Client: The target is a HEPN domain-containing protein from TACK group archaea, possibly just one domain of it. Its sequence is: MSGERVNVLKRRSEDFLKLAKELIDRKMLDIASFSVHQACQLRIKASLLRLTGSIPRTHGIRELMGLLANSLEEEGFKQLAEDVRDFVKRYRDTLIDVEYSYTESRYGLASLPQSTVNRMVGVAEELFKFLEGAEKYVLG

My starting nanobody, numbered sequentially like the target, is: QVQLQESGGGLVQAGGSLRLSCAASGNINSGIILGWYRQAPGKEREFVAGIYEEDTFYADSVKGRFTISRDNAKNTVYLQMNSLKPEDTAVYYCAAIDISRGAIYWGQGTQVTVSS

Structure prediction before any mutation:
Amino acid sequence: MSGERVNVLKRRSEDFLKLAKELIDRKMLDIASFSVHQACQLRIKASLLRLTGSIPRTHGIRELMGLLANSLEEEGFKQLAEDVRDFVKRYRDTLIDVEYSYTESRYGLASLPQSTVNRMVGVAEELFKFLEGAEKYVLG
Amino acid sequence: QVQLQESGGGLVQAGGSLRLSCAASGNINSGIILGWYRQAPGKEREFVAGIYEEDTFYADSVKGRFTISRDNAKNTVYLQMNSLKPEDTAVYYCAAIDISRGAIYWGQGTQVTVSS
Repeated sequence: MSGERVNVLKRRSEDFLKLAKELIDRKMLDIASFSVHQACQLRIKASLLRLTGSIPRTHGIRELMGLLANSLEEEGFKQLAEDVRDFVKRYRDTLIDVEYSYTESRYGLASLPQSTVNRMVGVAEELFKFLEGAEKYVLG
Repeated sequence: QVQLQESGGGLVQAGGSLRLSCAASGNINSGIILGWYRQAPGKEREFVAGIYEEDTFYADSVKGRFTISRDNAKNTVYLQMNSLKPEDTAVYYCAAIDISRGAIYWGQGTQVTVSS
């Protein structure tokens, strides 16, 4: 696997997540929410690059997770694929908010309440933990 | 590490247009989110528009009317403001956010006044 490209994406995703938390503290919620989306998108793309050797062009978080689940299932990791799908179901509303912050950036960024952006950071943190565990299991 | 200087503000009648410029010194080409914020008297500074690589994003109040862009050769970011309204009256600030360092750099601001 191309560990260098994967590591670049993971580091960028971590930088965006750290930035999002700092921006919330500064009441810069619009850029914080964009930063959460970038963190999630890049982190999932890092997993996809590691498992499939390519990065899809899509930006939807749930679509990217769906692609990840499909790839895991094709490689014989059926339970882990279901765990990915269960993650999406569990956090569906917050993942929609994350997608909204990016989708609206092309047509206008809606101002989200701080409580919503805080939940988005929380789900992003759970996503990072989940994906790290999934990668260790697959590559382990 | 990044210095920002806004220009192009002024007085304009409602329905008019202005183009703001933000000249930067230092690196704004990679790892940097560029943006515009504004602050009206007695109000908190609020987001207007941002650009990161090819992605642009806007506050709801300005979408369809304002366009952010950048010219990497000139190290400059622009805000094209069309269909201006009196509620757009504010000091407009350019911002640069270094993603890896978490550092935020602000310009000094340029006044935009929209008369009815």

Where is the site?

Consultant: It is mostly helical, spanning target residues R12 to Q41, H59 and S101 to L109. All structures here, and every gain, loss or tie, are computed estimates rather than measurements.

Client: In the binder's CDR2, Y52 packs against target F16 and F34. What does Y52L do?

Consultant: Predicted binding is sharply reduced. Leucine reaches both phenylalanines, but binder I33 loses target I31. A flat ring probably fills this aromatic patch better.

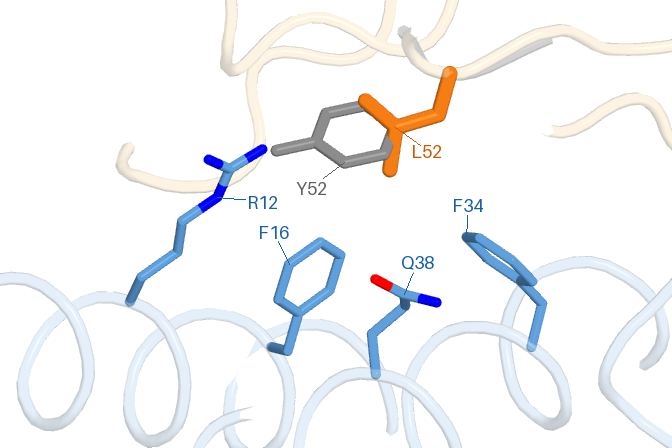
Y52L beside target F16 and F34, with the old side chain gray, the new one orange and target residues blue. Here and below, any dashes link polar atoms that lie close in one sampled model; the description keeps to bonds found in a majority of the models.

Client: What about I97Y in CDR3, where isoleucine rests on target L19 and I31?

Consultant: That variant is much less likely to bind, by the model. Tyrosine meets target L19 and L23 and hydrogen-bonds to E22, but both it and binder F57 are off target I31. Its bulk may disturb the fit.

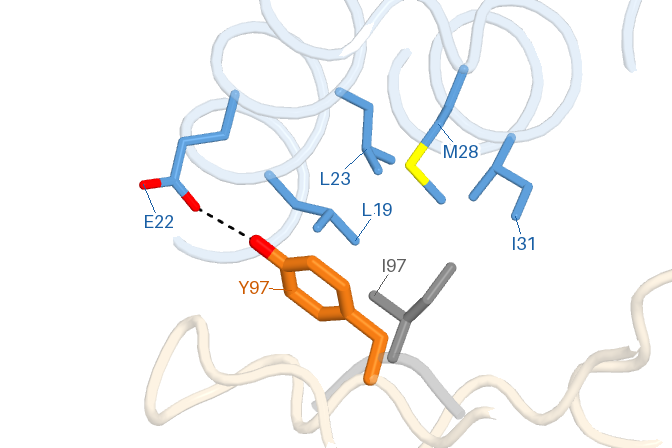
I97Y among target L19, E22, L23 and I31.

Client: And L34F+Y52F? Binder L34 has no steady contact, while Y52 sits on target F16 and F34.

Consultant: Predicted binding improves, making this the baseline. F52 keeps both partners, and binder position 34 still makes no steady contact. Binder I104 gains target L23, while F57 leaves target I31. A ring without the hydroxyl may suit the nonpolar patch, but either substitution could be responsible.

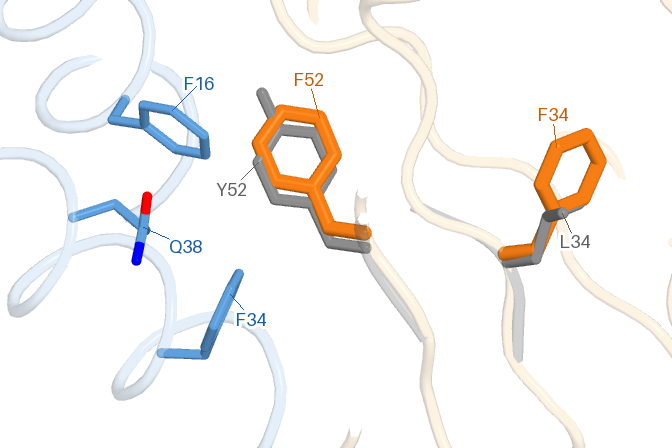
L34F+Y52F, with target F16, F34 and Q38.

Client: G102 in CDR3 only grazes target L19 and E22. How does G102R fare?

Consultant: It is more likely to bind, by the model, and is carried forward. Arginine lies along target K18 and L19. The added packing apparently outweighs having a positive charge near K18.

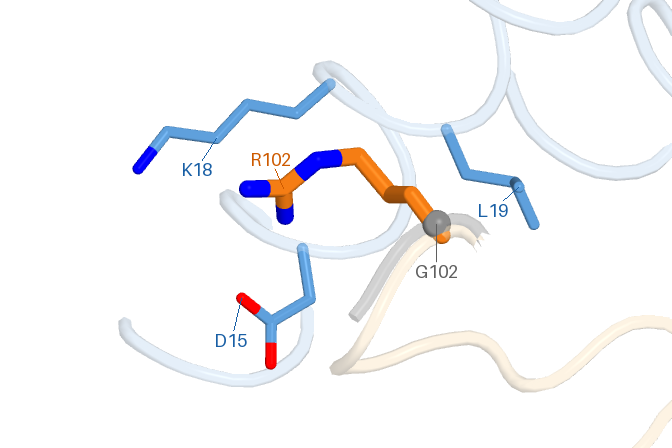
G102R near target D15, K18 and L19.

Client: Next is F52G+Y58F. F52 packs on target F16 and F34, and Y58 skims target Y107 to L109.

Consultant: Predicted binding is greatly reduced. Glycine hardly reaches target F34, and F58 remains peripheral. Binder R102 trades target L19 for a salt bridge with E22. Removing the ring at 52 is the likeliest cause, though it is not isolated.

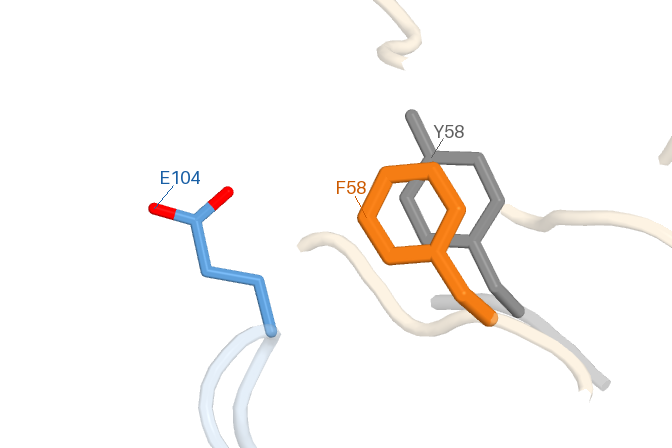
Y58F with target E104.

Client: What of F57Y+Y58W? In this baseline F57 contacts target I31, F34 and L109, and Y58 brushes the target loop.

Consultant: By the model, it is less likely to bind. Y57 retains only target F34, which binder D55 loses, and W58 just grazes target E104 to R106. The larger side chains may fit less snugly.

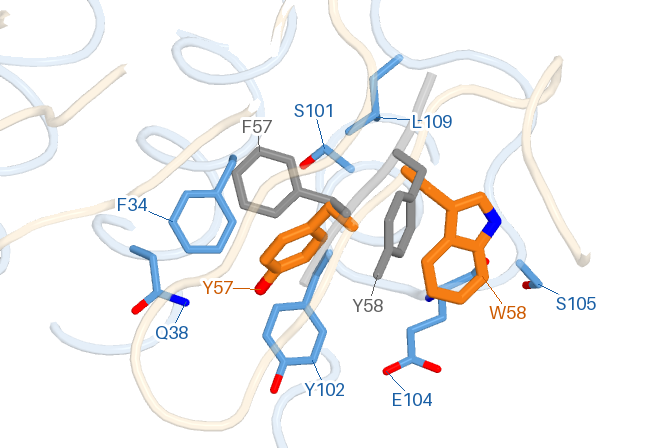
F57Y+Y58W with target F34, E104, S105 and L109.

Client: Consider I33Y+D55N+R102G. I33 touches target I31 and F34, D55 packs on target F34 and hydrogen-bonds to Y102, and R102 lies along target K18 and L19.

Consultant: Predicted binding is heavily reduced, and no reliable placement emerges. Undoing the helpful arginine plausibly contributes, but there are no contacts to explain the result.

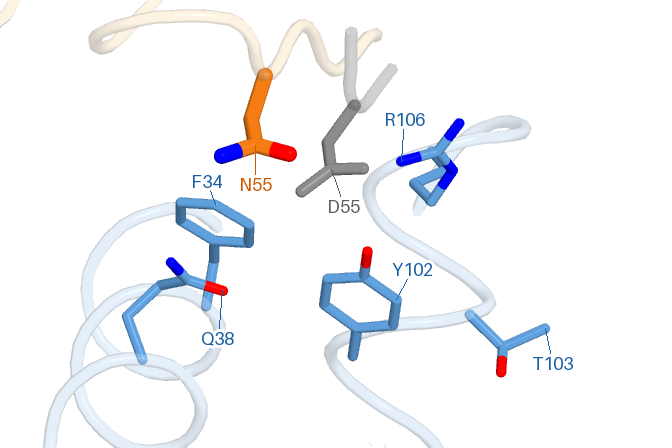
D55N with target F34, Q38 and Y102.

Client: S100 in CDR3 makes only glancing contact with target D15. What happens with S100V?

Consultant: Predicted binding is essentially unchanged, so the baseline stays. Valine is just as marginal against D15, suggesting that neither side chain contributes much.

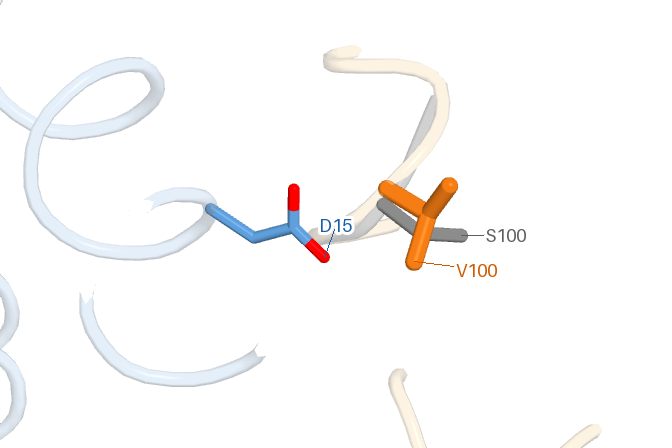
S100V beside target D15.

Client: And F57V+S100H+R102D? F57 covers target I31, F34 and L109, S100 skims D15, and R102 contacts K18 and L19.

Consultant: The model makes this far less likely to bind. V57 keeps only target F34, and binder D55 loses target Y102. H100 hydrogen-bonds to target D15 and the backbone of D102 to R26, but D102 sits against the negative E22. Repulsion and lost packing could both matter.

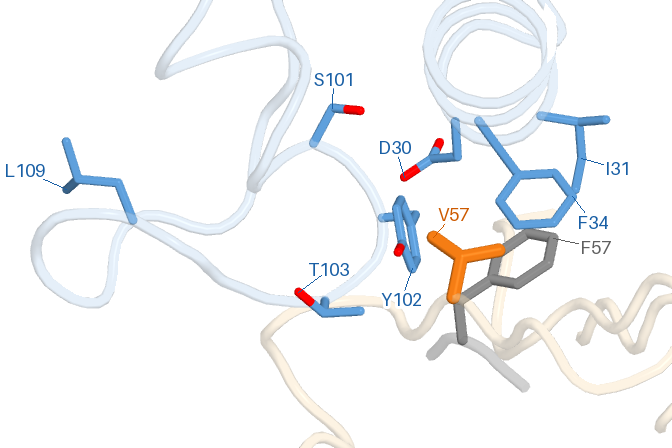
F57V with target I31, F34, Y102 and L109.

Client: How about Y58L+A59L+I97P? Y58 and A59 brush target G108 and L109, and I97 now rests on target L19 and M28.

Consultant: There is a large reduction in predicted binding. Neither leucine engages firmly. P97 reaches target L19, L23 and I31, but binder I99 loses target D15 and R102 loses L19. Proline may distort CDR3.

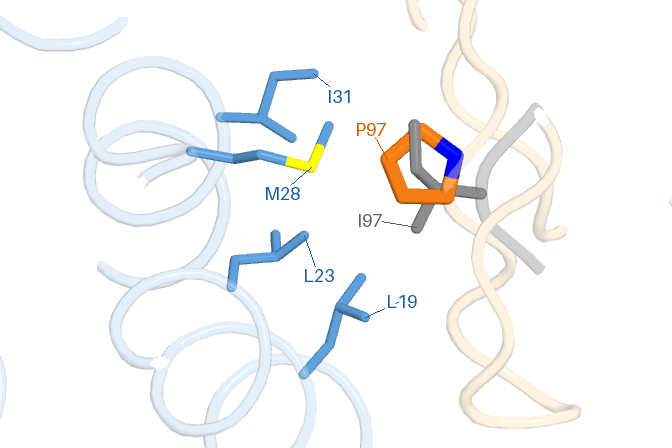
I97P among target L19, L23, M28 and I31.

Client: Then I33L+F57A+R102K? I33 and F57 share target I31 and F34, F57 also reaches L109, and R102 packs on K18 and L19.

Consultant: It is far less likely to bind, by the model, and has no dependable pose. Alanine removes much nonpolar surface, but the cause remains uncertain.

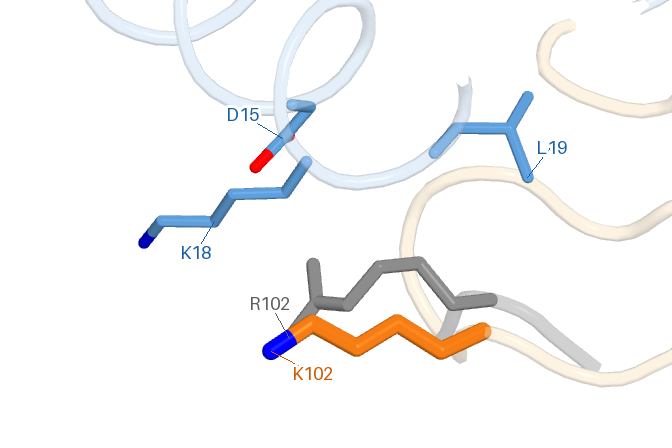
R102K, overlaid on the earlier design's pose, with target D15, K18 and L19.

Client: What does D55A+I97M+R102Y give? D55 contacts target F34 and Y102, I97 meets L19 and M28, and R102 meets K18 and L19.

Consultant: Predicted binding is strongly reduced. Alanine keeps target F34 alone, methionine contacts L23, M28 and I31, and the new tyrosine packs on K18 and hydrogen-bonds to D15. Losing the aspartate's hydrogen bond is one possible reason.

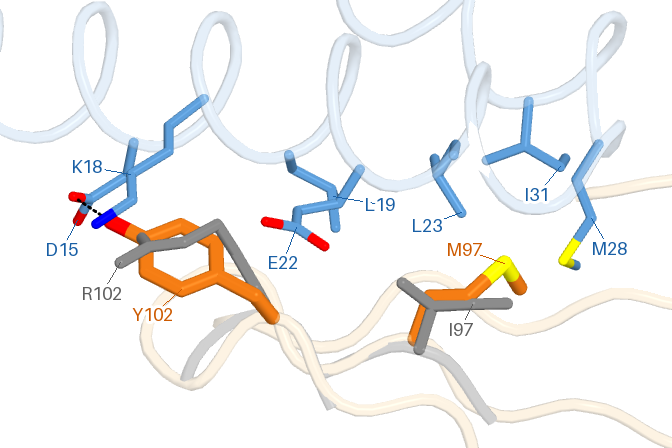
I97M and R102Y with target D15, K18, L23, M28 and I31.

Client: And F57V+R102Y, replacing the ring on target I31, F34 and L109 and the arginine on K18 and L19?

Consultant: Predicted binding is much reduced here too. The tyrosine hydrogen-bonds to target D15 and packs on K18 and L19, but V57 merely grazes S101. Target I31 gains binder I97 and loses binder Y37. Valine may be too small, though the tyrosine is not cleared.

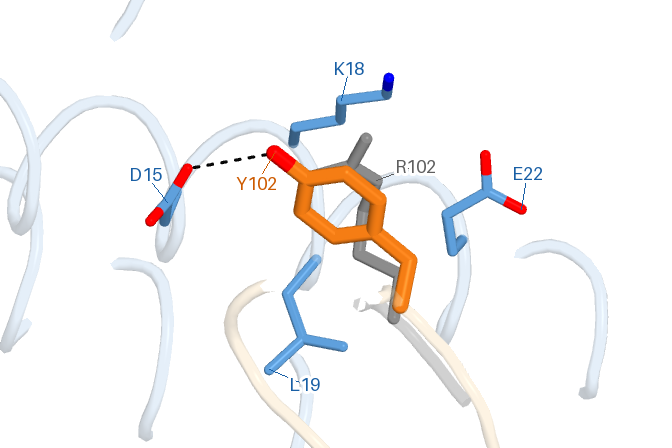
R102Y with target D15, K18 and L19.

Client: What about D55V+I97N? D55 hydrogen-bonds to target Y102 beside F34, and I97 packs on L19 and M28.

Consultant: The variant is much less likely to bind, by the model. Valine keeps the packing without the hydrogen bond, asparagine only brushes the nonpolar patch, and binder R102 loses target L19. Each seems to have the wrong polarity for its surroundings.

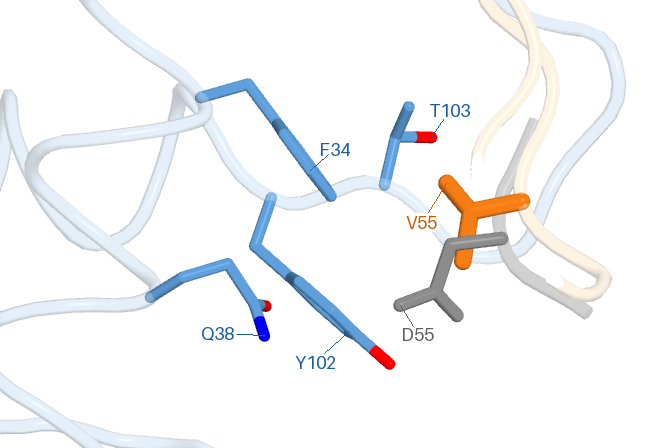
D55V with target F34, Q38 and Y102.

Client: Now G31D+F57I+I99V. G31 in CDR1 has no steady contact, F57 touches target I31, F34 and L109, and I99 touches D15, F16 and L19.

Consultant: Predicted binding is improved, and all three join the baseline. D31 forms a salt bridge with target R12, I57 packs on D30, F34 and S101, and V99 keeps its partners. Binder I33 gains target F16, and F52 and D55 gain Q38, though Y37 loses target I31 and I97 loses M28. The charge pair and repacking may both help, but their shares are unknown.

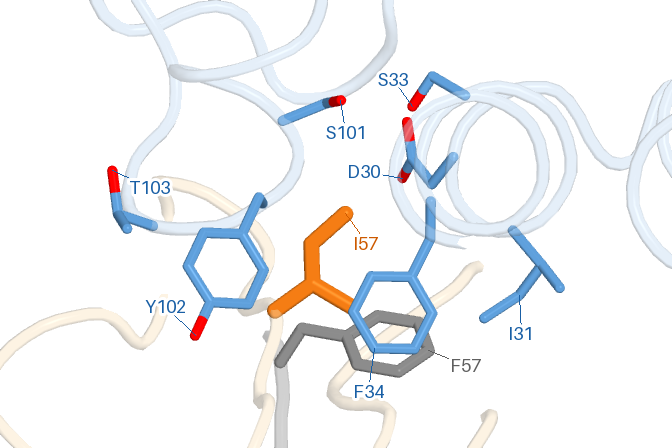
F57I with target D30, F34 and S101.

Client: D31 pairs with target R12. What does D31W do?

Consultant: It reduces predicted binding. Tryptophan packs on R12 without the salt bridge. Binder I97 and I104 gain target M28 and L23, but I33 loses F16, and D55 loses hydrogen bonds to Q41 and H59. Charge pairing seems to serve better here than bulk.

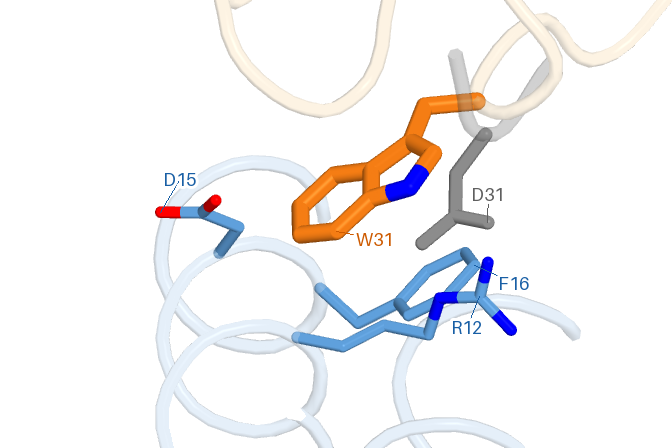
D31W with target R12, D15 and F16.

Client: Which design comes out best?

Consultant: The one carrying G31D+L34F+Y52F+F57I+I99V+G102R. By the model, it is far more likely to bind than the start, with a confidently predicted interface. Its sequence is: QVQLQESGGGLVQAGGSLRLSCAASGNINSDIIFGWYRQAPGKEREFVAGIFEEDTIYADSVKGRFTISRDNAKNTVYLQMNSLKPEDTAVYYCAAIDVSRRAIYWGQGTQVTVSS

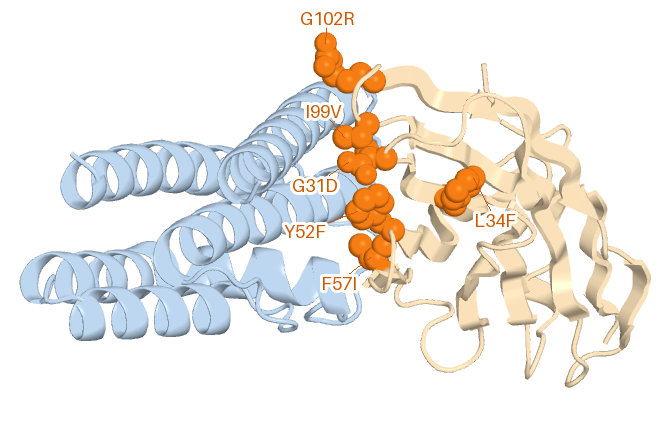
The final complex, with the target pale blue, the binder pale orange and side chains that differ from the start as orange spheres.

Client: So what does this target want from a binder?

Consultant: The predictions favor nonpolar cover for target F16, L19, I31 and F34: an aromatic ring at binder position 52, and branched aliphatic side chains at 33, 57, 97 and 99. Binder framework Y37 and F47, with I104, extend that cover around target M28 and I31.

Around this core, they favor acidic binder residues at 31 and 53 facing target R12, and D55 hydrogen-bonding to target Q38, Q41, H59 and Y102. Binder position 102 suits arginine, which packs along target K18 and L19 and finally pairs with E22.

They disfavor leucine at binder position 52, tyrosine at 97 and tryptophan at 31. With less certainty, since these come in combinations, they also argue against replacing D55, shrinking 57 to valine or alanine, putting proline or asparagine at 97, and placing an acid beside target E22.